The site considered here, on an adenylate kinase from an unclassified Arthrobacter, mixes hydrophobic side chains with numerous arginines along a largely helical surface. A binder must cover the nonpolar parts while accommodating the positive charge beside them. All structures were computed, and every effect on binding is a judgement drawn from the scoring of a predicted interface, not a measurement.

Target sequence: MLILVSSTNSRPTTCPPPSPSRVLFYGVTGSGKSSAAGAYAEATGLPEFSVDDDIGWHPGWEQRDAEEQRALGAAIVAQDRWVLDSAYGGWRDLVLARAELVVALDYPRWLSLCRLIRRTVRRIVTSQVVCNGNRETMARLFSKDSVVRWHFQSFARKRRIIRDMEAEPNSPRVVVFRRPKDLETWMAGVATGVSRAKSL

Starting minibinder sequence: SESPEDEEGYAEIMRLIFQLADAYQRGNLEEARRKLIELLRYVLEITDDDDPFIRRFIRLLRRKSGEELRELVYRFLRGVFFGQ

Here is the predicted structure of the unmutated complex.
Amino acid sequence: MLILVSSTNSRPTTCPPPSPSRVLFYGVTGSGKSSAAGAYAEATGLPEFSVDDDIGWHPGWEQRDAEEQRALGAAIVAQDRWVLDSAYGGWRDLVLARAELVVALDYPRWLSLCRLIRRTVRRIVTSQVVCNGNRETMARLFSKDSVVRWHFQSFARKRRIIRDMEAEPNSPRVVVFRRPKDLETWMAGVATGVSRAKSL
Amino acid sequence: SESPEDEEGYAEIMRLIFQLADAYQRGNLEEARRKLIELLRYVLEITDDDDPFIRRFIRLLRRKSGEELRELVYRFLRGVFFGQ
Repeated sequence: MLILVSSTNSRPTTCPPPSPSRVLFYGVTGSGKSSAAGAYAEATGLPEFSVDDDIGWHPGWEQRDAEEQRALGAAIVAQDRWVLDSAYGGWRDLVLARAELVVALDYPRWLSLCRLIRRTVRRIVTSQVVCNGNRETMARLFSKDSVVRWHFQSFARKRRIIRDMEAEPNSPRVVVFRRPKDLETWMAGVATGVSRAKSL
Repeated sequence: SESPEDEEGYAEIMRLIFQLADAYQRGNLEEARRKLIELLRYVLEITDDDDPFIRRFIRLLRRKSGEELRELVYRFLRGVFFGQ
């Protein structure tokens, strides 16, 4: 069968849609969106851009200002092919205007917290290095300035943003995963689909 | 919105974390050990995930005492409360 990729008529209604070339991964805190974006980029051959490494921060851990972030974000999303592992509020509108697919990781709070616990345990077990021995009092852990409180406030905001994207009729297509196993199954299907297209 | 089961799981984890932190702050390392192991077992149960690093950490918590135990509990609490 000769396959002509360009200039042919519309695909039949039973034909799957073309693979997206511009994909945003977005997720609640602790969802593993960067790892998922990396796996997707590897499976599809799309170039991956890390928000923290490529947009948000200078080398040496100094955060870029909002105008610089927006300019860098604009330059990335103007390209025809990309995978992004997040989108900060100051330039998310630019990402959503160009994205063909949003993969949203909307895991429940208990699962996000369990993943944080597992990651913490893994670091302790594998490092063997004793922390600095700081005997910082636990009193700050019960204050409104606690990092834990900020962590969960950010979680609620990101969940609301996911729900808003899902409900918006003019947004890009949103695929929402509420369980990591469902994402893994979906990702395997993406890899299979790419393999079939290549073998034609 | 989250289901009642999701809210129950979250509430139980948070309860155990704060009970652990309270025991640690009071200097009761035996209670802190017990609460941390209880928390970790609950995490294995609700995720239905046989995580080998959690099992290794539970074994460490059972073997260590004194300052070594305190450092393990401290590192755990710092990691969870100051999150990455």

The binder had four helices and 84 residues; every residue numbered above 100 below belongs to the target. Each variant was compared with the parent sequence, the best design up to that point.

## Variant 1

L39→R with R75→M ranked worse than the starting design. In helix 2, L39 had rested against target I117, whereas arginine found no stable partner. In helix 4, M75 still touched I124 but lacked the contact with C131 and the hydrogen bond to S127. Either loss could have contributed, and the parent sequence was kept.

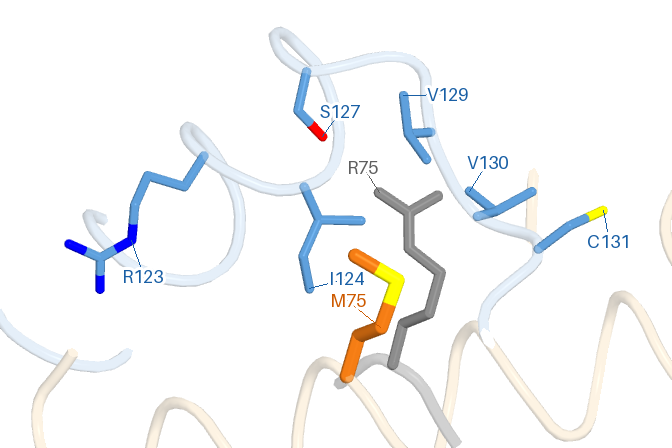
R75→M near target I124, S127 and C131, with the old side chain gray, the new one orange and target residues blue. Only one of the repeated predictions is pictured each time, with dashes for its possible hydrogen bonds; a bond that most other predictions lack is treated as absent in the text.

## Variant 2

I54→V and L60→G, both in helix 3, left the ranking about level. The shorter valine only grazed R118 and V121, where isoleucine had packed, and glycine gave up a marginal contact with V125. New salt bridges, from binder D51 to R118 and E71 to R135, may have compensated. Neither change was adopted.

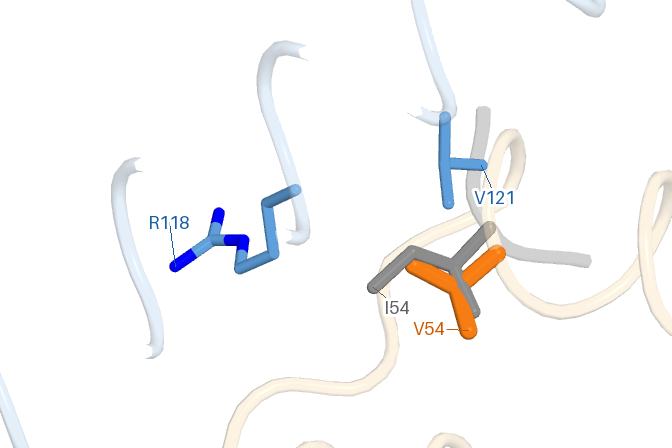
I54→V beside target R118 and V121.

## Variant 3

With Y10→F and I13→L in helix 1, predicted binding was essentially unchanged. F10 retained R109, W110 and L113 and added F152; L13 retained W110 and L113 and added C114. These conservative replacements broadened the contacts without evident benefit, so the parent sequence stood.

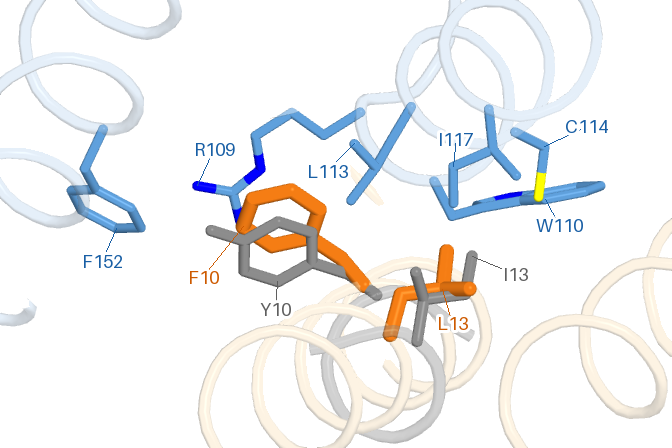
Y10→F and I13→L among target R109, W110, L113, C114 and F152.

## Variant 4

Y24→F plus F81→M scored much like the parent sequence. Position 24 in helix 1, previously without a consistent partner, reached M138, while position 81 in helix 4 moved from L141 to S146 and V147. Both side chains remained largely hydrophobic, which may explain the tolerance. The pair was not retained.

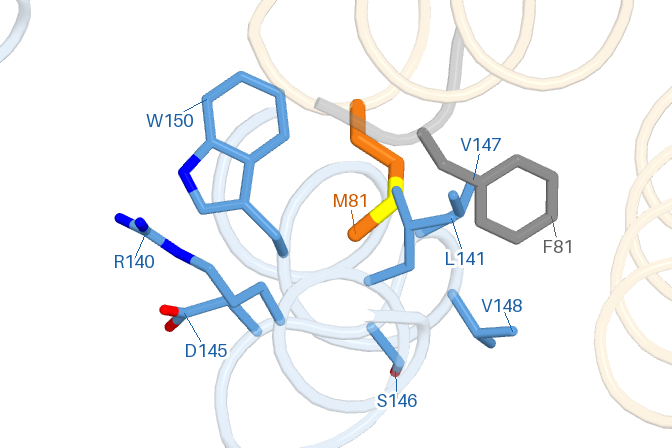
F81→M near target L141, S146 and V147.

## Variant 5

The variant carrying V80→L and G83→Q was predicted to bind more tightly. In helix 4, V80 had only brushed L116, I117 and T120. The longer leucine lay against L116 and W150 and formed a backbone hydrogen bond to W150, which binder M14 and I17 now also contacted. In the terminal loop, Q83 touched L116 and hydrogen-bonded to R119, where glycine had made no lasting contact. Better coverage of this hydrophobic patch plausibly helped, although the two changes were not separated. This became the parent sequence.

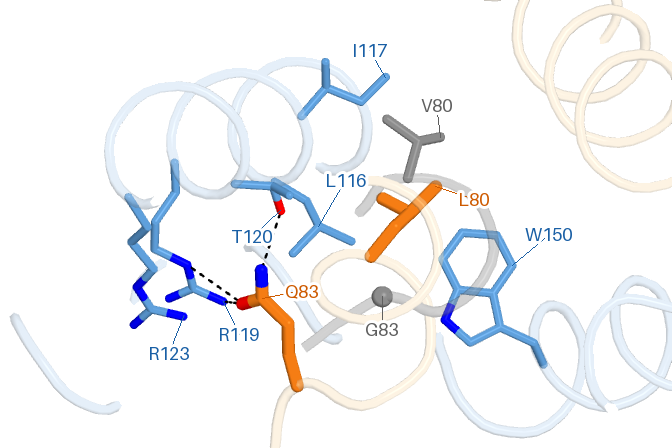
V80→L and G83→Q with target L116, R119 and W150.

## Variant 6

Y10→H together with the reversion Q83→G was superior by the score. In the new parent sequence, Y10 had also reached H151 and hydrogen-bonded to it. The smaller histidine preserved that bond and the packing on R109 and W110, but released L113. G83 surrendered the glutamine's contacts, while binder F18 gained V148. A compact polar ring may suit the space beside H151, though the contacts did not clearly explain the gain. Both changes were carried forward, along with L80.

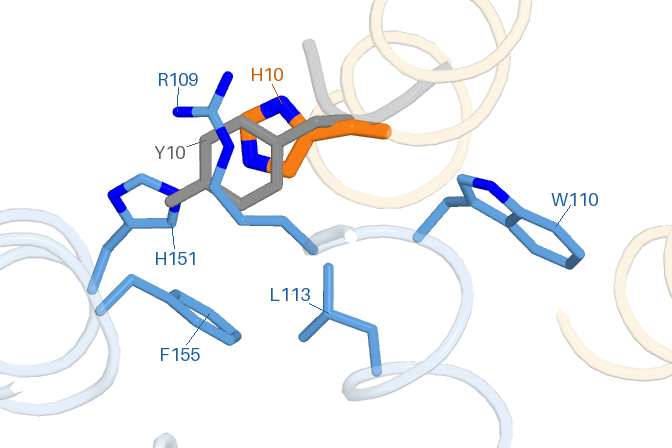
Y10→H among target R109, W110, L113 and H151.

## Variant 7

E2→H combined with H10→Y ranked far worse and was discarded. In the N-terminal loop, E2 had formed salt bridges with R109 and R159 and a hydrogen bond to the R109 backbone; histidine scarcely reached either arginine. Y10 regained L113 but made no hydrogen bond to H151. Because tyrosine had served in earlier parent sequences, the missing negative charge was the likelier main cause.

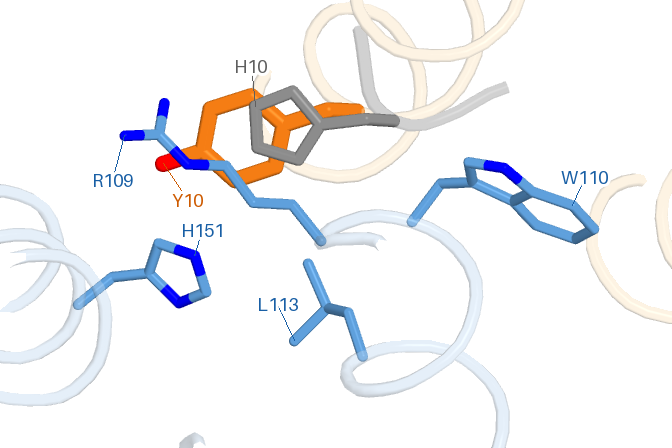
H10→Y with target R109, W110, L113 and H151.

## Variant 8

F53→Y and I54→M made no appreciable difference to the ranking. Y53 lay on R122, V125 and T126 as phenylalanine had, and M54 kept R118 and V121. This part of helix 3 apparently accepted different shapes of nonpolar surface. The parent sequence remained.

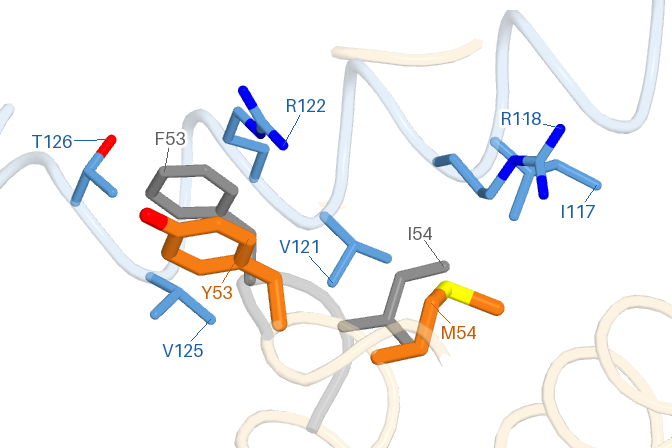
F53→Y and I54→M along target R118, V121, R122, V125 and T126.

## Variant 9

F57→K with L80→V was predicted to bind much more weakly. In helix 3, F57 had covered V121, I124 and V125, but lysine, a poor chemical match for these residues, kept only V121. V80 touched T120 in place of L116 and W150. Binder M14 also lost W150 and H151, and the H10–H151 hydrogen bond disappeared. Two hydrophobic patches were thus disturbed at once, and the variant was dropped.

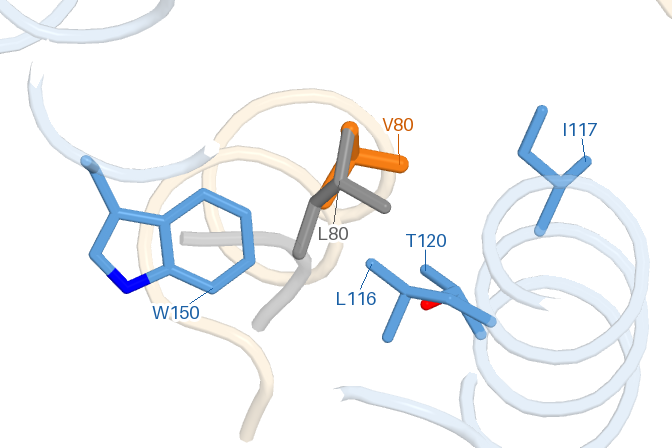
L80→V near target L116, T120 and W150.

## Variant 10

I17→Y and F82→L proved far inferior by the score and were set aside. Position 17 in helix 1 exchanged glancing contacts with L113 and V147 for one with V148, while L82 in helix 4 lost the phenylalanine's hold on L141. M14 again separated from W150 and H151, and H10 lost its hydrogen bond. The bulky tyrosine may have displaced helix 1, but its effect was not isolated.

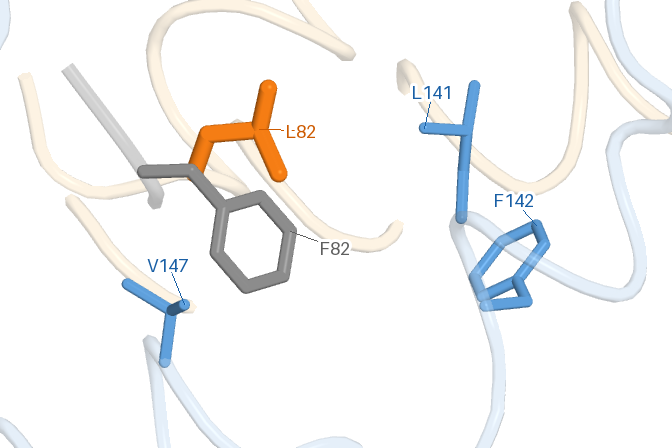
F82→L near target L141, F142 and V147.

## Variant 11

Pairing E2→F with H10→Y gave a far worse ranking, and the parent sequence was kept. F2 lay against R109 and R159 but could not replace the glutamate's salt bridges. Y10 lost W110 yet this time kept the hydrogen bond to H151. As in variant 7, the result pointed to the charge at position 2, although both variants also carried tyrosine.

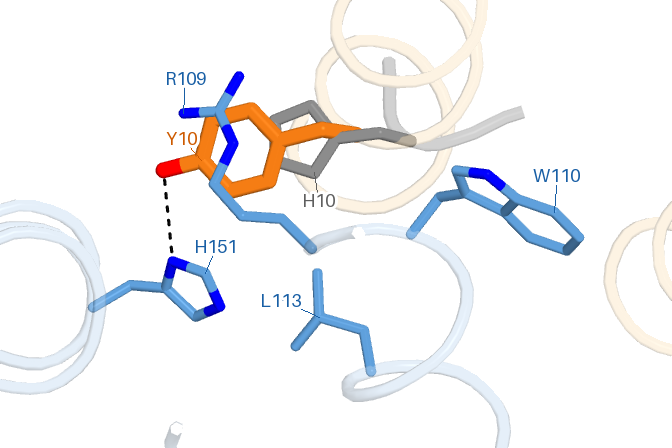
H10→Y beside target R109, L113 and H151.

## Variant 12

Predicted binding was much weaker with D6→K and R56→V, so neither was adopted. In helix 1, D6 had packed on P108 and W110 and hydrogen-bonded to the latter; lysine made only slight contact with W110. Binder E2 also lost its salt bridge to R109, and I13 lost W110. Since V56 preserved the helix 3 contact with V125, charge reversal beside the target's arginines was the more plausible cause.

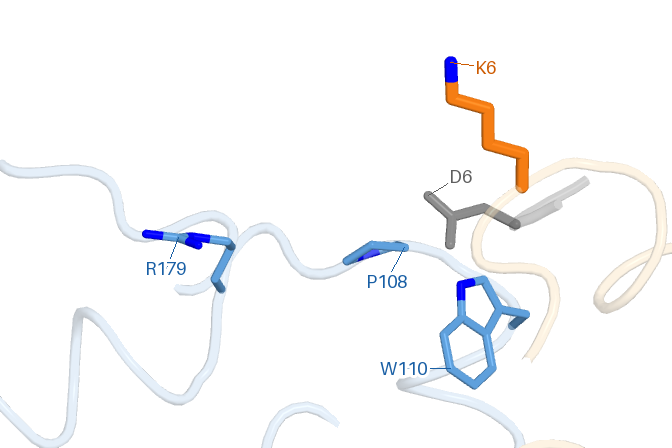
D6→K near target P108 and W110.

## Variant 13

R56→K and F81→L ranked on a par with the parent sequence, which was retained. K56 still met V125, presumably through its aliphatic stem. L81 held F142 and W150 while giving up V147, suggesting that a smaller hydrophobic residue could serve here.

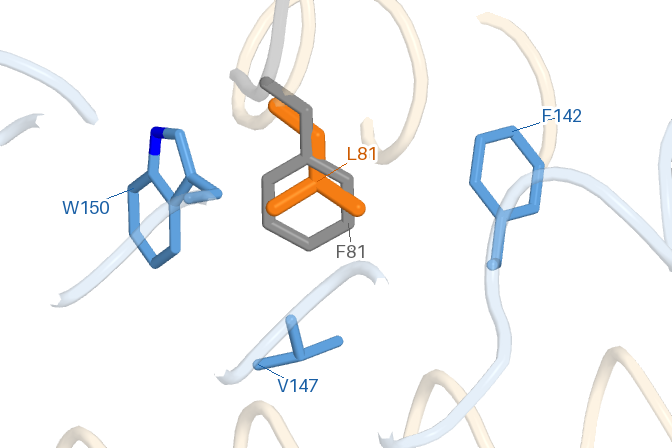
F81→L with target F142, V147 and W150.

## Variant 14

The score hardly moved with R56→H and R75→K. H56 maintained the V125 contact, and K75 kept I124 while adding V129. Neither position appeared to depend on arginine specifically, and neither change was carried forward.

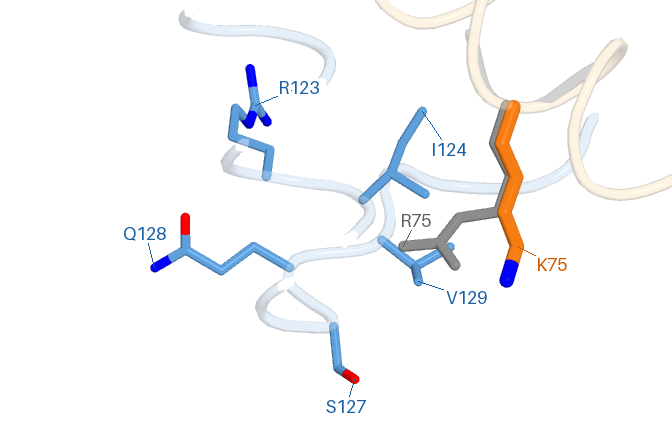
R75→K beside target I124 and V129.

## Variant 15

F82→M with G83→Q was predicted to bind about as well as the parent sequence and did not replace it. Methionine preserved the L141 contact, and Q83 recovered L116 and the hydrogen bond to R119. That this brought no gain hinted that positions 80 and 10 had mattered more than position 83 in variants 5 and 6.

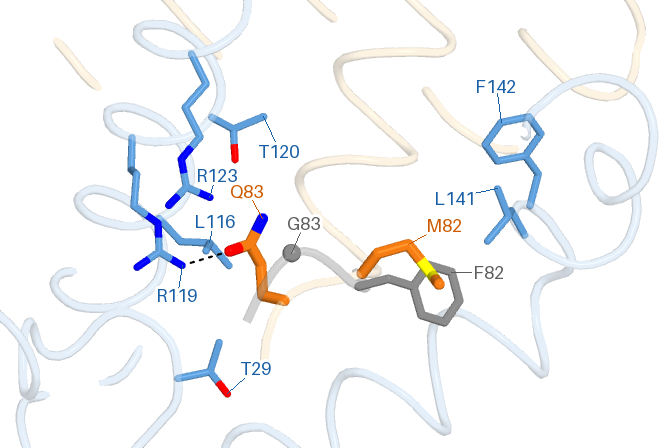
F82→M and G83→Q with target L116, R119 and L141.

## Variant 16

F81→Y plus Q84→M ranked far worse and was rejected. Y81 left the side chains of F142, V147 and W150 for L141 and S146, although it made a backbone hydrogen bond to W150. M14 also lost W150. The terminal residue made only faint contacts before and after. Given the earlier tolerance of methionine and leucine at position 81, the hydroxyl group may have been ill suited to this nonpolar cluster.

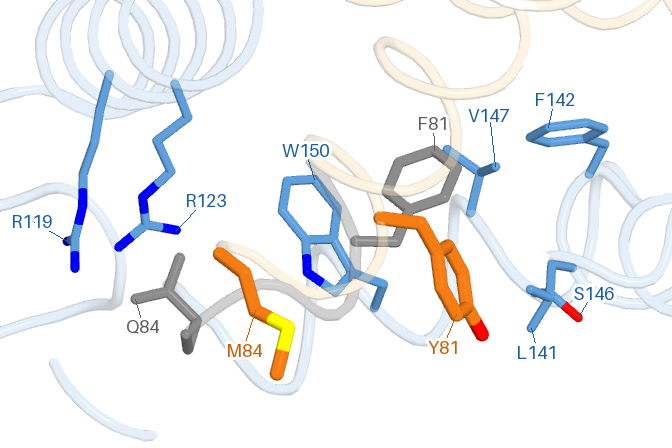
F81→Y and Q84→M near target R123, L141, F142, S146 and W150.

## Variant 17

I46→V and F57→L had little effect on the ranking. V46 in helix 2 kept W110 but lost C114, and L57 kept only V121. Lysine had retained the same contact in variant 9, so leucine's lack of charge, or the presence of L80 here, may explain the milder result. The parent sequence stayed.

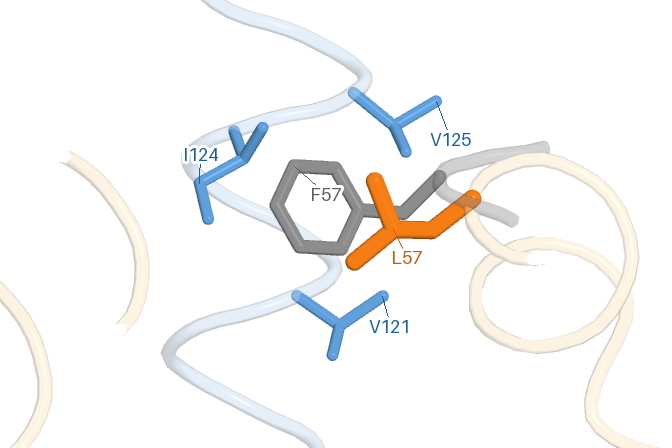
F57→L opposite target V121, I124 and V125.

## Variant 18

H10→K with F57→R was far inferior by the score and was not kept. No reliable binding pose emerged, so new contacts could not be assigned. H10 had adjoined R109, W110 and H151, and F57 had covered V121, I124 and V125. Replacing both rings with cations on an arginine-rich surface was plausibly unfavorable.

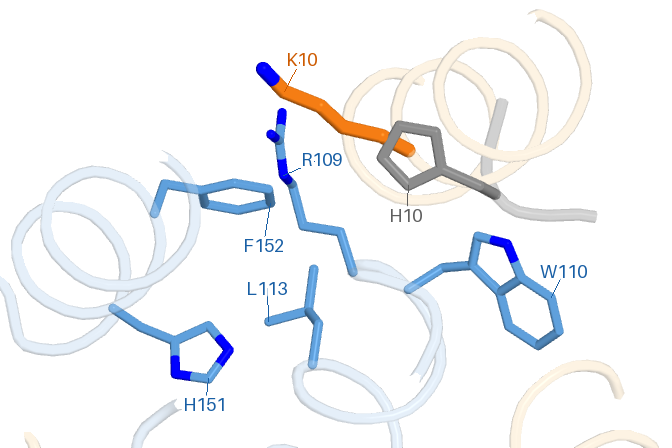
H10→K near target R109, W110 and H151.

## Final design and site preferences

The best design was variant 6, which differed from the start only by Y10→H and V80→L. It ranked far better than the start, and its interface was predicted with confidence.

Final sequence: SESPEDEEGHAEIMRLIFQLADAYQRGNLEEARRKLIELLRYVLEITDDDDPFIRRFIRLLRRKSGEELRELVYRFLRGLFFGQ

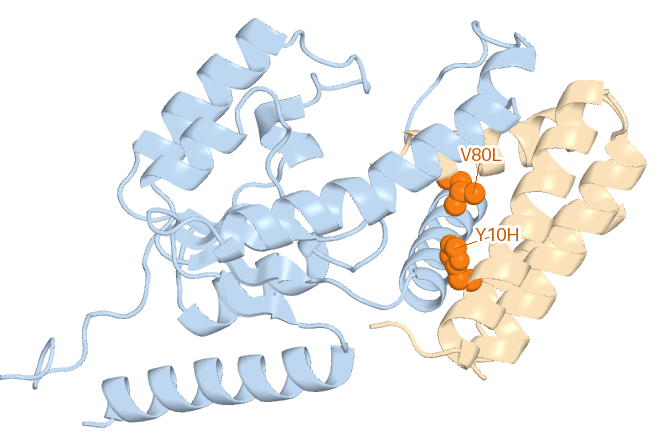
The final complex, with the target pale blue, the binder pale orange and the side chains that differ from the start as orange spheres.

Because changes came in pairs, preferences at single positions remained inferences. The predictions favored acidic residues at binder positions 2 and 6, facing target R109, R159 and W110, and a hydrogen-bonding ring at position 10, preferably histidine, beside H151. They favored hydrophobic coverage of L116, W150 and F142 by L80, M14 and a nonpolar residue at 81, with phenylalanine or methionine at 82 against L141. Along the target helix from I117 to V125, they favored nonpolar side chains at 39, 54 and 57, while positions 56 and 83 were permissive. The changes to avoid, by these predictions, were removal of the N-terminal acids, positive charge at 6, 10, 39 or 57, shortening of L80, and tyrosine at 17 or 81.